Changing a minibinder against a DUF6922 domain

The target is a DUF6922 domain-containing protein from Litoribacter ruber, possibly represented here by a single domain. Its binding site is a largely hydrophobic helical surface bordered by loops and polar side chains.

Target sequence: MEEKINIPDLKLSQLFRKGIFWDVDIDLLDVKRDAYFIIPRVLNRFMFHEVFLENLERIYPRVLICYYAVNSGEIRGNEKTEFLAKRYGLRPEDFINFIPPEMM

Starting binder, a 67-residue minibinder: NFLSKKEYELAMKIRRVKILIRLLREAGLLTPEVEEKIQEVLDNIEKMSDEDLIKAVNNIFFRYIPQ

The two are predicted to dock like this:
């Protein structure tokens, strides 16, 4: 089915450092089932290594990445938020934890 | 007067669906078929758990959005 992604050889441990997923067994994560967890975790902990964002983009459609970027309470830090907003064409104020400069 | 936990959780679910609609529309992906699936979510949203909503969003993206 063209609308279903089959990624049988994809290993998260080959695409992301284990420190990104420090609190779970990375081998037990399912790309489709756990997108709600995987996407915000990578976006929050990619450490400005863009290769991790590139790997995320190979797995997930951009709209889904954007959806979880702005809907996650995990992603923190204005510098990171501004970086991600620029990369994905989002507004920093769309992110849950963005602190507007006038409130600082 | 605070929002109850139930009222807050419902508001957050509605926010997620509103954002989903905006993102799909901006990307040109809000087809009639996708709109129908989102409407099914909205019709049931008060009784949906967070897990139910996650599954529904996954289904929309992996079954009805071209990759």
């Amino acid at each position: 089915m063209e609308e279903k992604i089959n990624i049988p050889d994809l290993k998260l441990s080959q695409l992301f450092r284990k420190g990104i997923f420090w609190d779970v067994d990375i081998d037990l994560l399912d790309v489709k089932r756990d997108a709600y967890f995987i996407i915000p975790r990578v976006l929050n902990r990619f450490m400005f290594h863009e290769v991790f964002l590139e790997n995320l983009e190979r797995i997930y459609p951009r709209v889904l990445i954007c959806y979880y970027a702005v809907n996650s309470g995990e992603i923190r830090g204005n510098e990171k938020t501004e970086f991600l907003a620029k990369r994905y064409g989002l507004r920093p104020e769309d992110f849950i934890n963005f602190i507007p400069p006038e409130m600082m | 007067n605070f929002l109850s936990k139930k009222e807050y959780e419902l508001a957050m679910k509605i926010r997620r669906v509103k954002i989903l609609i905006r993102l799909l529309r901006e990307a040109g992906l809000l087809t009639p078929e996708v709109e129908e699936k989102i409407q099914e979510v909205l019709d049931n949203i008060e009784k949906m758990s967070d897990e139910d909503l996650i599954k529904a969003v996954n289904n929309i993206f992996f079954r009805y959005i071209p990759q």

All structures and shifts in binding described here come from computation, and none has been checked by measurement.

The binder's first helix lays Ile19, Leu20, Leu23 and Leu24 against the target's Val63, Cys66, Tyr67 and Val70, while its arginines reach the target's Asn71 and Asp94. From the third helix, Phe61 rests on the target's Val63 and Leu64, and Phe62 on the target's Ile5, Lys32 and Leu64. Each variant is made from, and compared with, the best design so far, called the template. Changes always refer to binder residues.

1. Arg63Gly is expected to improve binding. This loop position has no steady contact with the target as either arginine or glycine. Glycine removes a charge and frees the backbone, but the contacts do not explain the gain. The variant becomes the template.

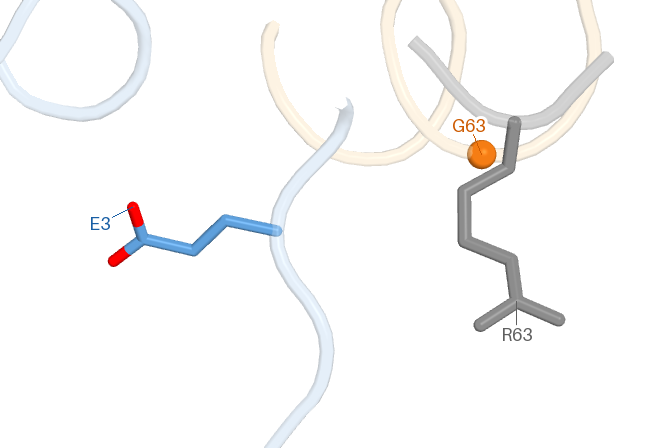
Arg63Gly near the target's Glu3, with the old side chain in gray, the new one in orange and target residues in blue. In every panel, a dashed line is a polar contact in that particular model; some don't hold up in repeat predictions, and the text doesn't count them.

2. For binding to the target, Leu24Val with Asn58Tyr is predicted to be very harmful. In the template, Leu24 of the first helix touches the target's Val63, and Asn58 of the third hydrogen-bonds to the backbone of the target's Lys32. The variant cannot be placed with confidence, so its contacts are unknown. Valine's shorter reach or tyrosine's bulk could be responsible, and both are dropped.

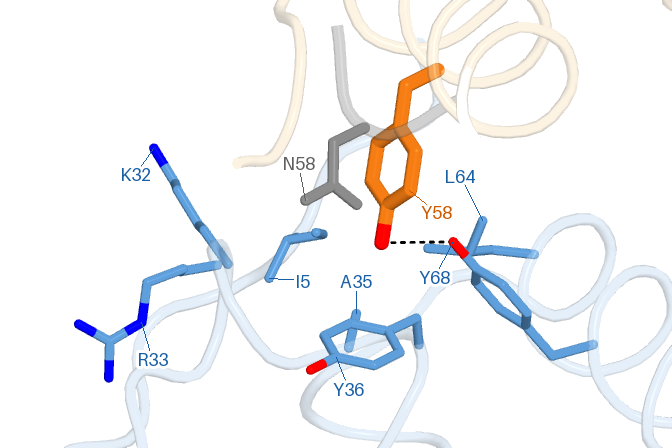
Asn58Tyr among target residues including Lys32, Tyr36 and Leu64.

3. The variant with Met12Gln and Ala27Arg has lower predicted affinity than the template. Both lie in the first helix, where position 12 makes no steady contact before or after. Arg27 leans on the target's Val63, which alanine only grazes, and the binder's Phe62 and Gln67 gain contact with the target's Ile5. These additions do not account for the decline, and the template stays.

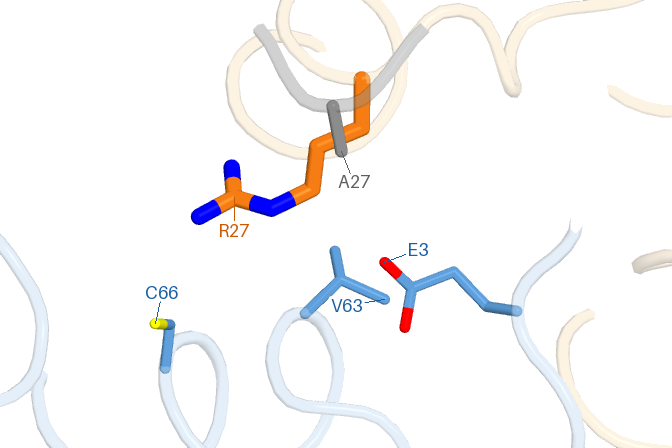
Ala27Arg with the target's Glu3, Val63 and Cys66.

4. Leu29Glu with Leu30Tyr is expected to strengthen binding. In this loop, Leu29 brushes the target's Val63, and Glu29 brushes both Val63 and Met1. Position 30 has no lasting contact in either form. Elsewhere, the binder's Phe62 gains packing against the target's Ile5, though it also does so in the weaker variant 3, so the cause is unclear. Both changes enter the template.

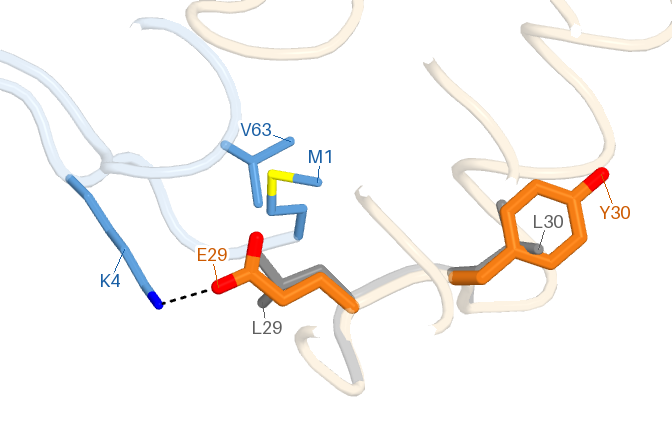
Leu29Glu and Leu30Tyr with the target's Met1, Lys4 and Val63.

5. For binding, Phe61Leu is predicted to be severely damaging. The third-helix phenylalanine covers the target's Pro61, Val63 and Leu64, whereas leucine no longer reaches Pro61. The binder shifts, and its Phe62 loses the target's Ala35. A broad, flat ring seems to seat the helix in a way the smaller leucine cannot. Phe61 stays.

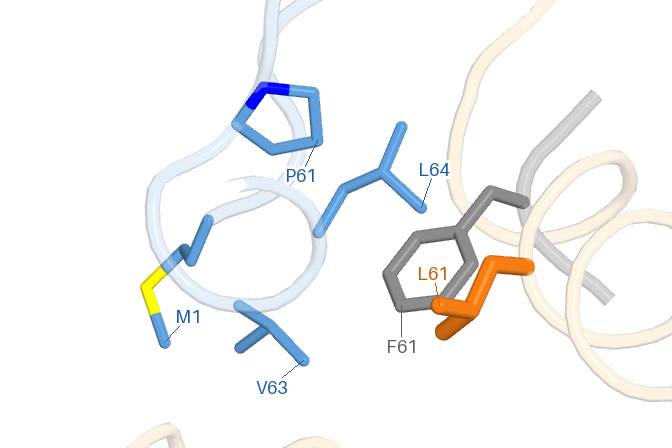
Phe61Leu against the target's Met1, Pro61, Val63 and Leu64.

6. Combining Ile54Asp with Phe61Leu gives far lower computed affinity than the template. In the third helix, Asp54 trades isoleucine's packing on the target's Tyr36 for a hydrogen bond to its Tyr67 and contact with its Tyr68. The binder's Asn58 also bonds to Tyr68. Leu61 again misses the target's Pro61, and the binder's Phe62 again loses Ala35. The new hydrogen bonds do not rescue Phe61Leu, already costly alone, and the pair is discarded.

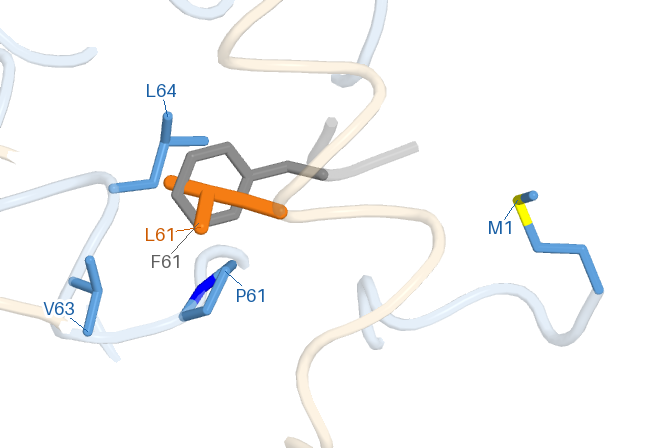
Phe61Leu in the double variant, beside the target's Met1, Pro61, Val63 and Leu64.

7. Ile19Phe is expected to leave binding about as it is. The larger ring keeps this first-helix position on the target's Val70 and extends to its Leu90 and Asp94. There appears to be room here, but filling it brings no clear reward. The template keeps Ile19.

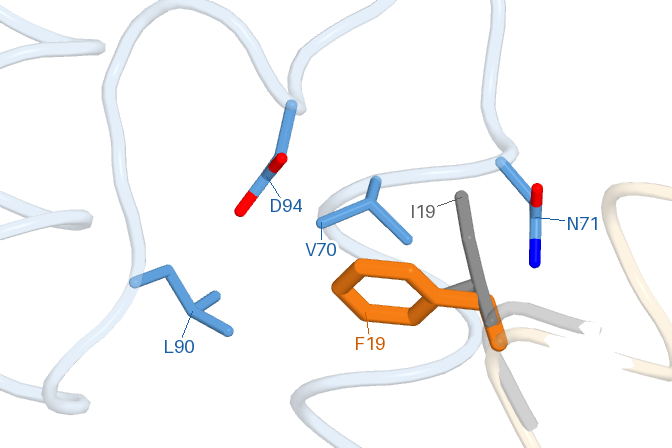
Ile19Phe with the target's Val70, Asn71, Leu90 and Asp94.

8. For binding, Phe61Asp is predicted to be highly detrimental. Aspartate holds none of the ring's contacts with the target's Pro61, Val63 and Leu64. The binder moves, and its Phe62 leaves the target's Ile5, Lys32 and Ala35 while picking up Val63. A short, charged side chain is probably a poor partner for this nonpolar patch, and the change is rejected.

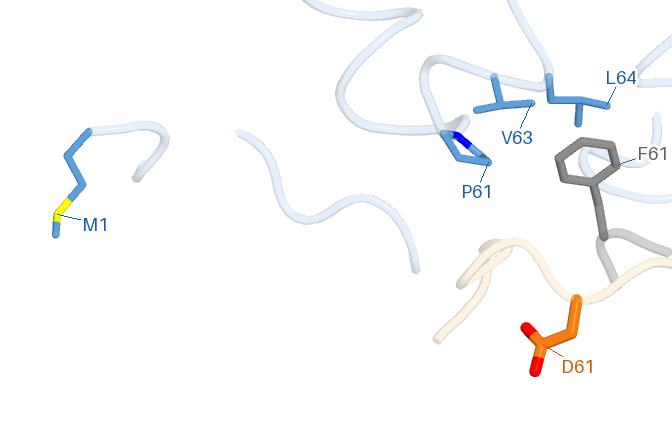
Phe61Asp facing the target's Met1, Pro61, Val63 and Leu64.

9. The Arg16Leu variant falls below the template in predicted affinity. Both side chains reach from the first helix to the target's Asn71, and the binder's Ile65 gains contact with the target's Arg33. No lost contact explains the result, although a long, charged side chain may suit the polar Asn71 better than leucine does. The change is not kept.

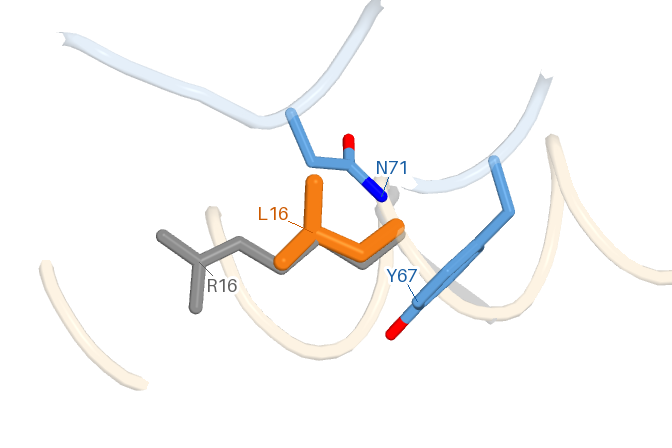
Arg16Leu beside the target's Tyr67 and Asn71.

10. Phe62Ala is expected to weaken binding. This third-helix ring lies against the target's Ile5, Lys32, Ala35 and Leu64, while alanine merely skims Lys32. The binder repositions, and its Arg15 loses a hydrogen bond to the backbone of the target's Asp94. New contacts from the binder's Glu29 and Tyr64 to the target's N-terminus apparently cannot replace the ring. Phe62 stays.

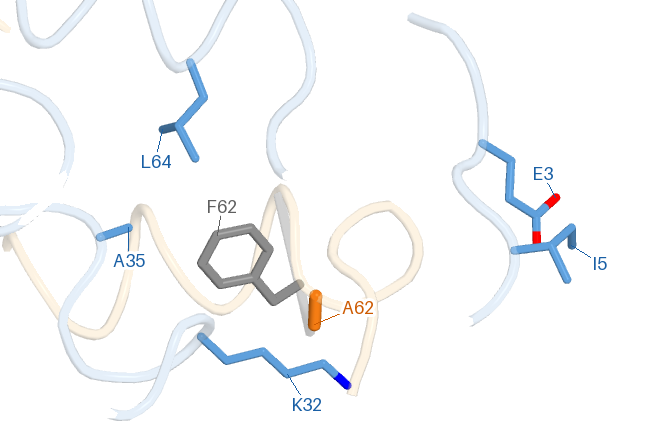
Phe62Ala with the target's Glu3, Ile5, Lys32, Ala35 and Leu64.

11. For binding, Leu24Met with Val34Trp is predicted to be very unfavorable. Met24 scarcely meets the target's Val63, on which leucine rests, and Trp34 in the second helix gives up valine's contact with the target's Met1. Both remain hydrophobic, which suggests that shape matters, though their effects cannot be separated. Neither is retained.

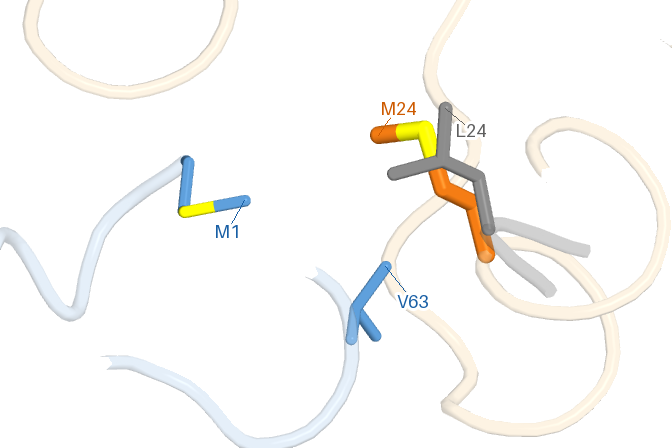
Leu24Met near the target's Met1 and Val63.

12. The variant with Arg16Lys and Arg22Gln has higher predicted affinity than the template. In the first helix, Lys16 keeps contact with the target's Asn71 and adds Tyr67, whose ring suits lysine's long carbon chain. Gln22 has no steady contact, giving up a salt bridge to the target's Asp94 but also ending a close approach to its like-charged Arg91. Better packing, less repulsion or both may contribute. The pair is carried forward.

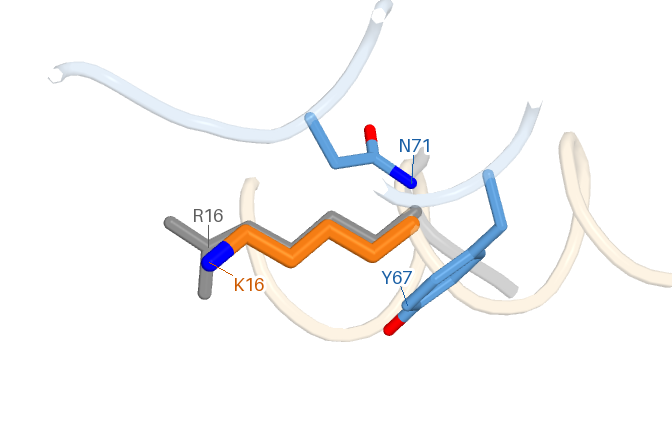
Arg16Lys with the target's Tyr67 and Asn71.

13. Leu23Met with Leu53Gln is expected to make little difference to binding. Met23 in the first helix keeps the target's Cys66 and Tyr67 and adds Val70, while Gln53 in the third loses a faint touch on Tyr67. Meanwhile, the binder's Arg15, Ile19 and Phe62 lose the target's Asp94 backbone, Val70 and Ile5, respectively. Gains and losses may cancel, and the template stands.

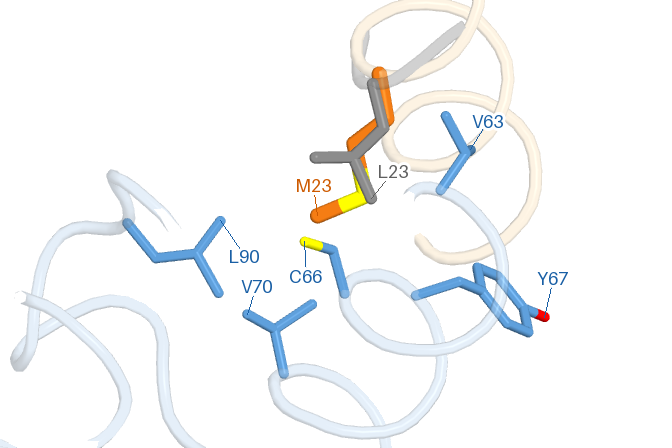
Leu23Met among the target's Val63, Cys66, Tyr67, Val70 and Leu90.

14. For binding, Leu23Ile with Ile54Thr is predicted to be harmful. Ile23 keeps the target's Cys66 but exchanges Tyr67 for Val63, and Thr54 still meets the target's Tyr36. The binder's Lys16 and Phe61 lose the target's Tyr67 and Pro61, respectively. The binder's Asn58 switches its hydrogen bond from the target's Lys32 backbone to Tyr68, and the Lys16 backbone gains one to the target's Asn71. The lost packing may outweigh that gain, and both changes are dropped.

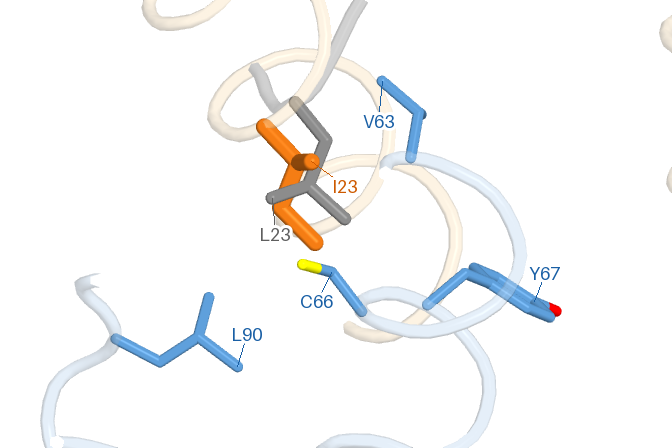
Leu23Ile beside the target's Val63, Cys66, Tyr67 and Leu90.

15. The variant with Lys16Trp and Phe62Glu has much lower computed affinity than the template. Trp16 touches the target's Asn71 but not Tyr67. Glu62 forms a salt bridge with the target's Lys32 but abandons its Ile5, Ala35, Tyr60 and Leu64, and the binder shifts. As with Phe62Ala, losing the ring is a likely cost, though tryptophan may share the blame. The template is unchanged.

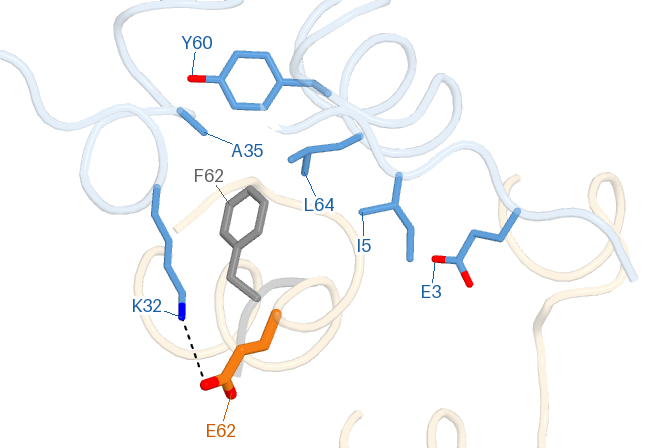
Phe62Glu among the target's Glu3, Ile5, Lys32, Ala35, Tyr60 and Leu64.

16. Ile19Leu is expected to leave binding roughly level. Leucine sits on the target's Val70 as isoleucine does, although the binder's Lys16 loses the target's Tyr67 and its Phe62 loses Ala35. Together with Ile19Phe, this suggests that the position accepts several hydrophobic shapes. Ile19 remains.

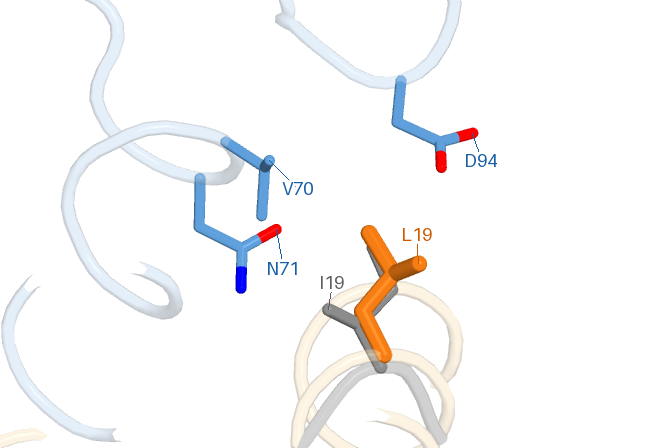
Ile19Leu with the target's Val70, Asn71 and Asp94.

17. For binding, Lys16Leu with Ile19Trp is predicted to be strongly adverse. In the template, these residues cover the target's Tyr67, Val70 and Asn71, but the variant yields no reliable placement. Leucine at 16 is already unfavorable in variant 9, and tryptophan may exceed the room at 19, although it is not tested alone. Both are discarded.

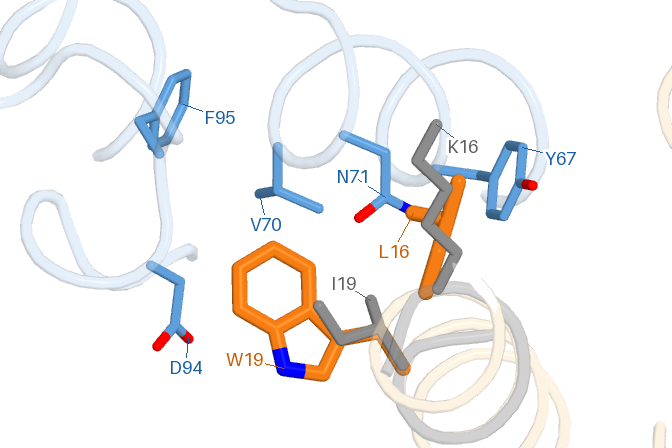
Lys16Leu and Ile19Trp laid onto the template's pose, with the target's Tyr67, Val70, Asn71, Asp94 and Phe95.

The best design is variant 12, which carries Arg16Lys, Arg22Gln, Leu29Glu, Leu30Tyr and Arg63Gly. Its interface is modelled with confidence, and its predicted binding is far better than that of the starting binder.

Final sequence: NFLSKKEYELAMKIRKVKILIQLLREAGEYTPEVEEKIQEVLDNIEKMSDEDLIKAVNNIFFGYIPQ

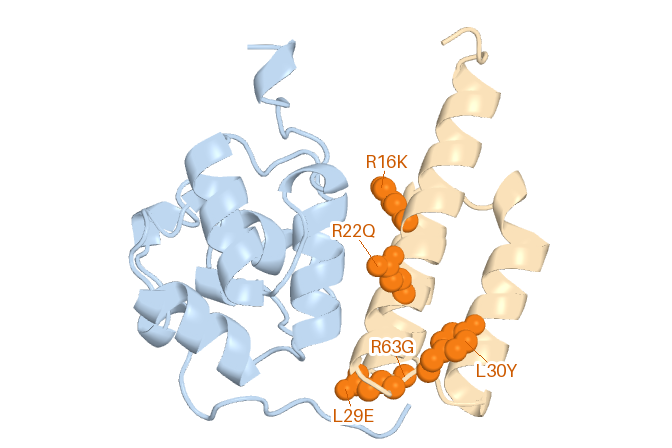
The final complex, with the target in pale blue, the binder in pale orange and side chains that differ from the start as orange spheres.

Against this target, the predictions favor a binder anchored by aromatic rings: Phe61 over the target's Pro61, Val63 and Leu64, and Phe62 among its Ile5, Lys32, Ala35, Tyr60 and Leu64. Along the first helix, they favor hydrophobic side chains at 19, 20, 23 and 24, facing the target's Val63, Cys66, Tyr67 and Val70. Position 19 accepts isoleucine, leucine or phenylalanine, while the evidence for leucine at 23 and 24 comes only from paired changes.

At the polar edge, the predictions favor a long, positively charged residue at binder position 16, with lysine there and neutral glutamine at 22 the best pairing tried. The best design also keeps backbone hydrogen bonds from Arg15 to the target's Asp94 and from Asn58 to its Lys32. They argue against smaller or acidic residues at 61 and 62, leucine at 16, and giving up hydrophobic packing for a new hydrogen bond or salt bridge.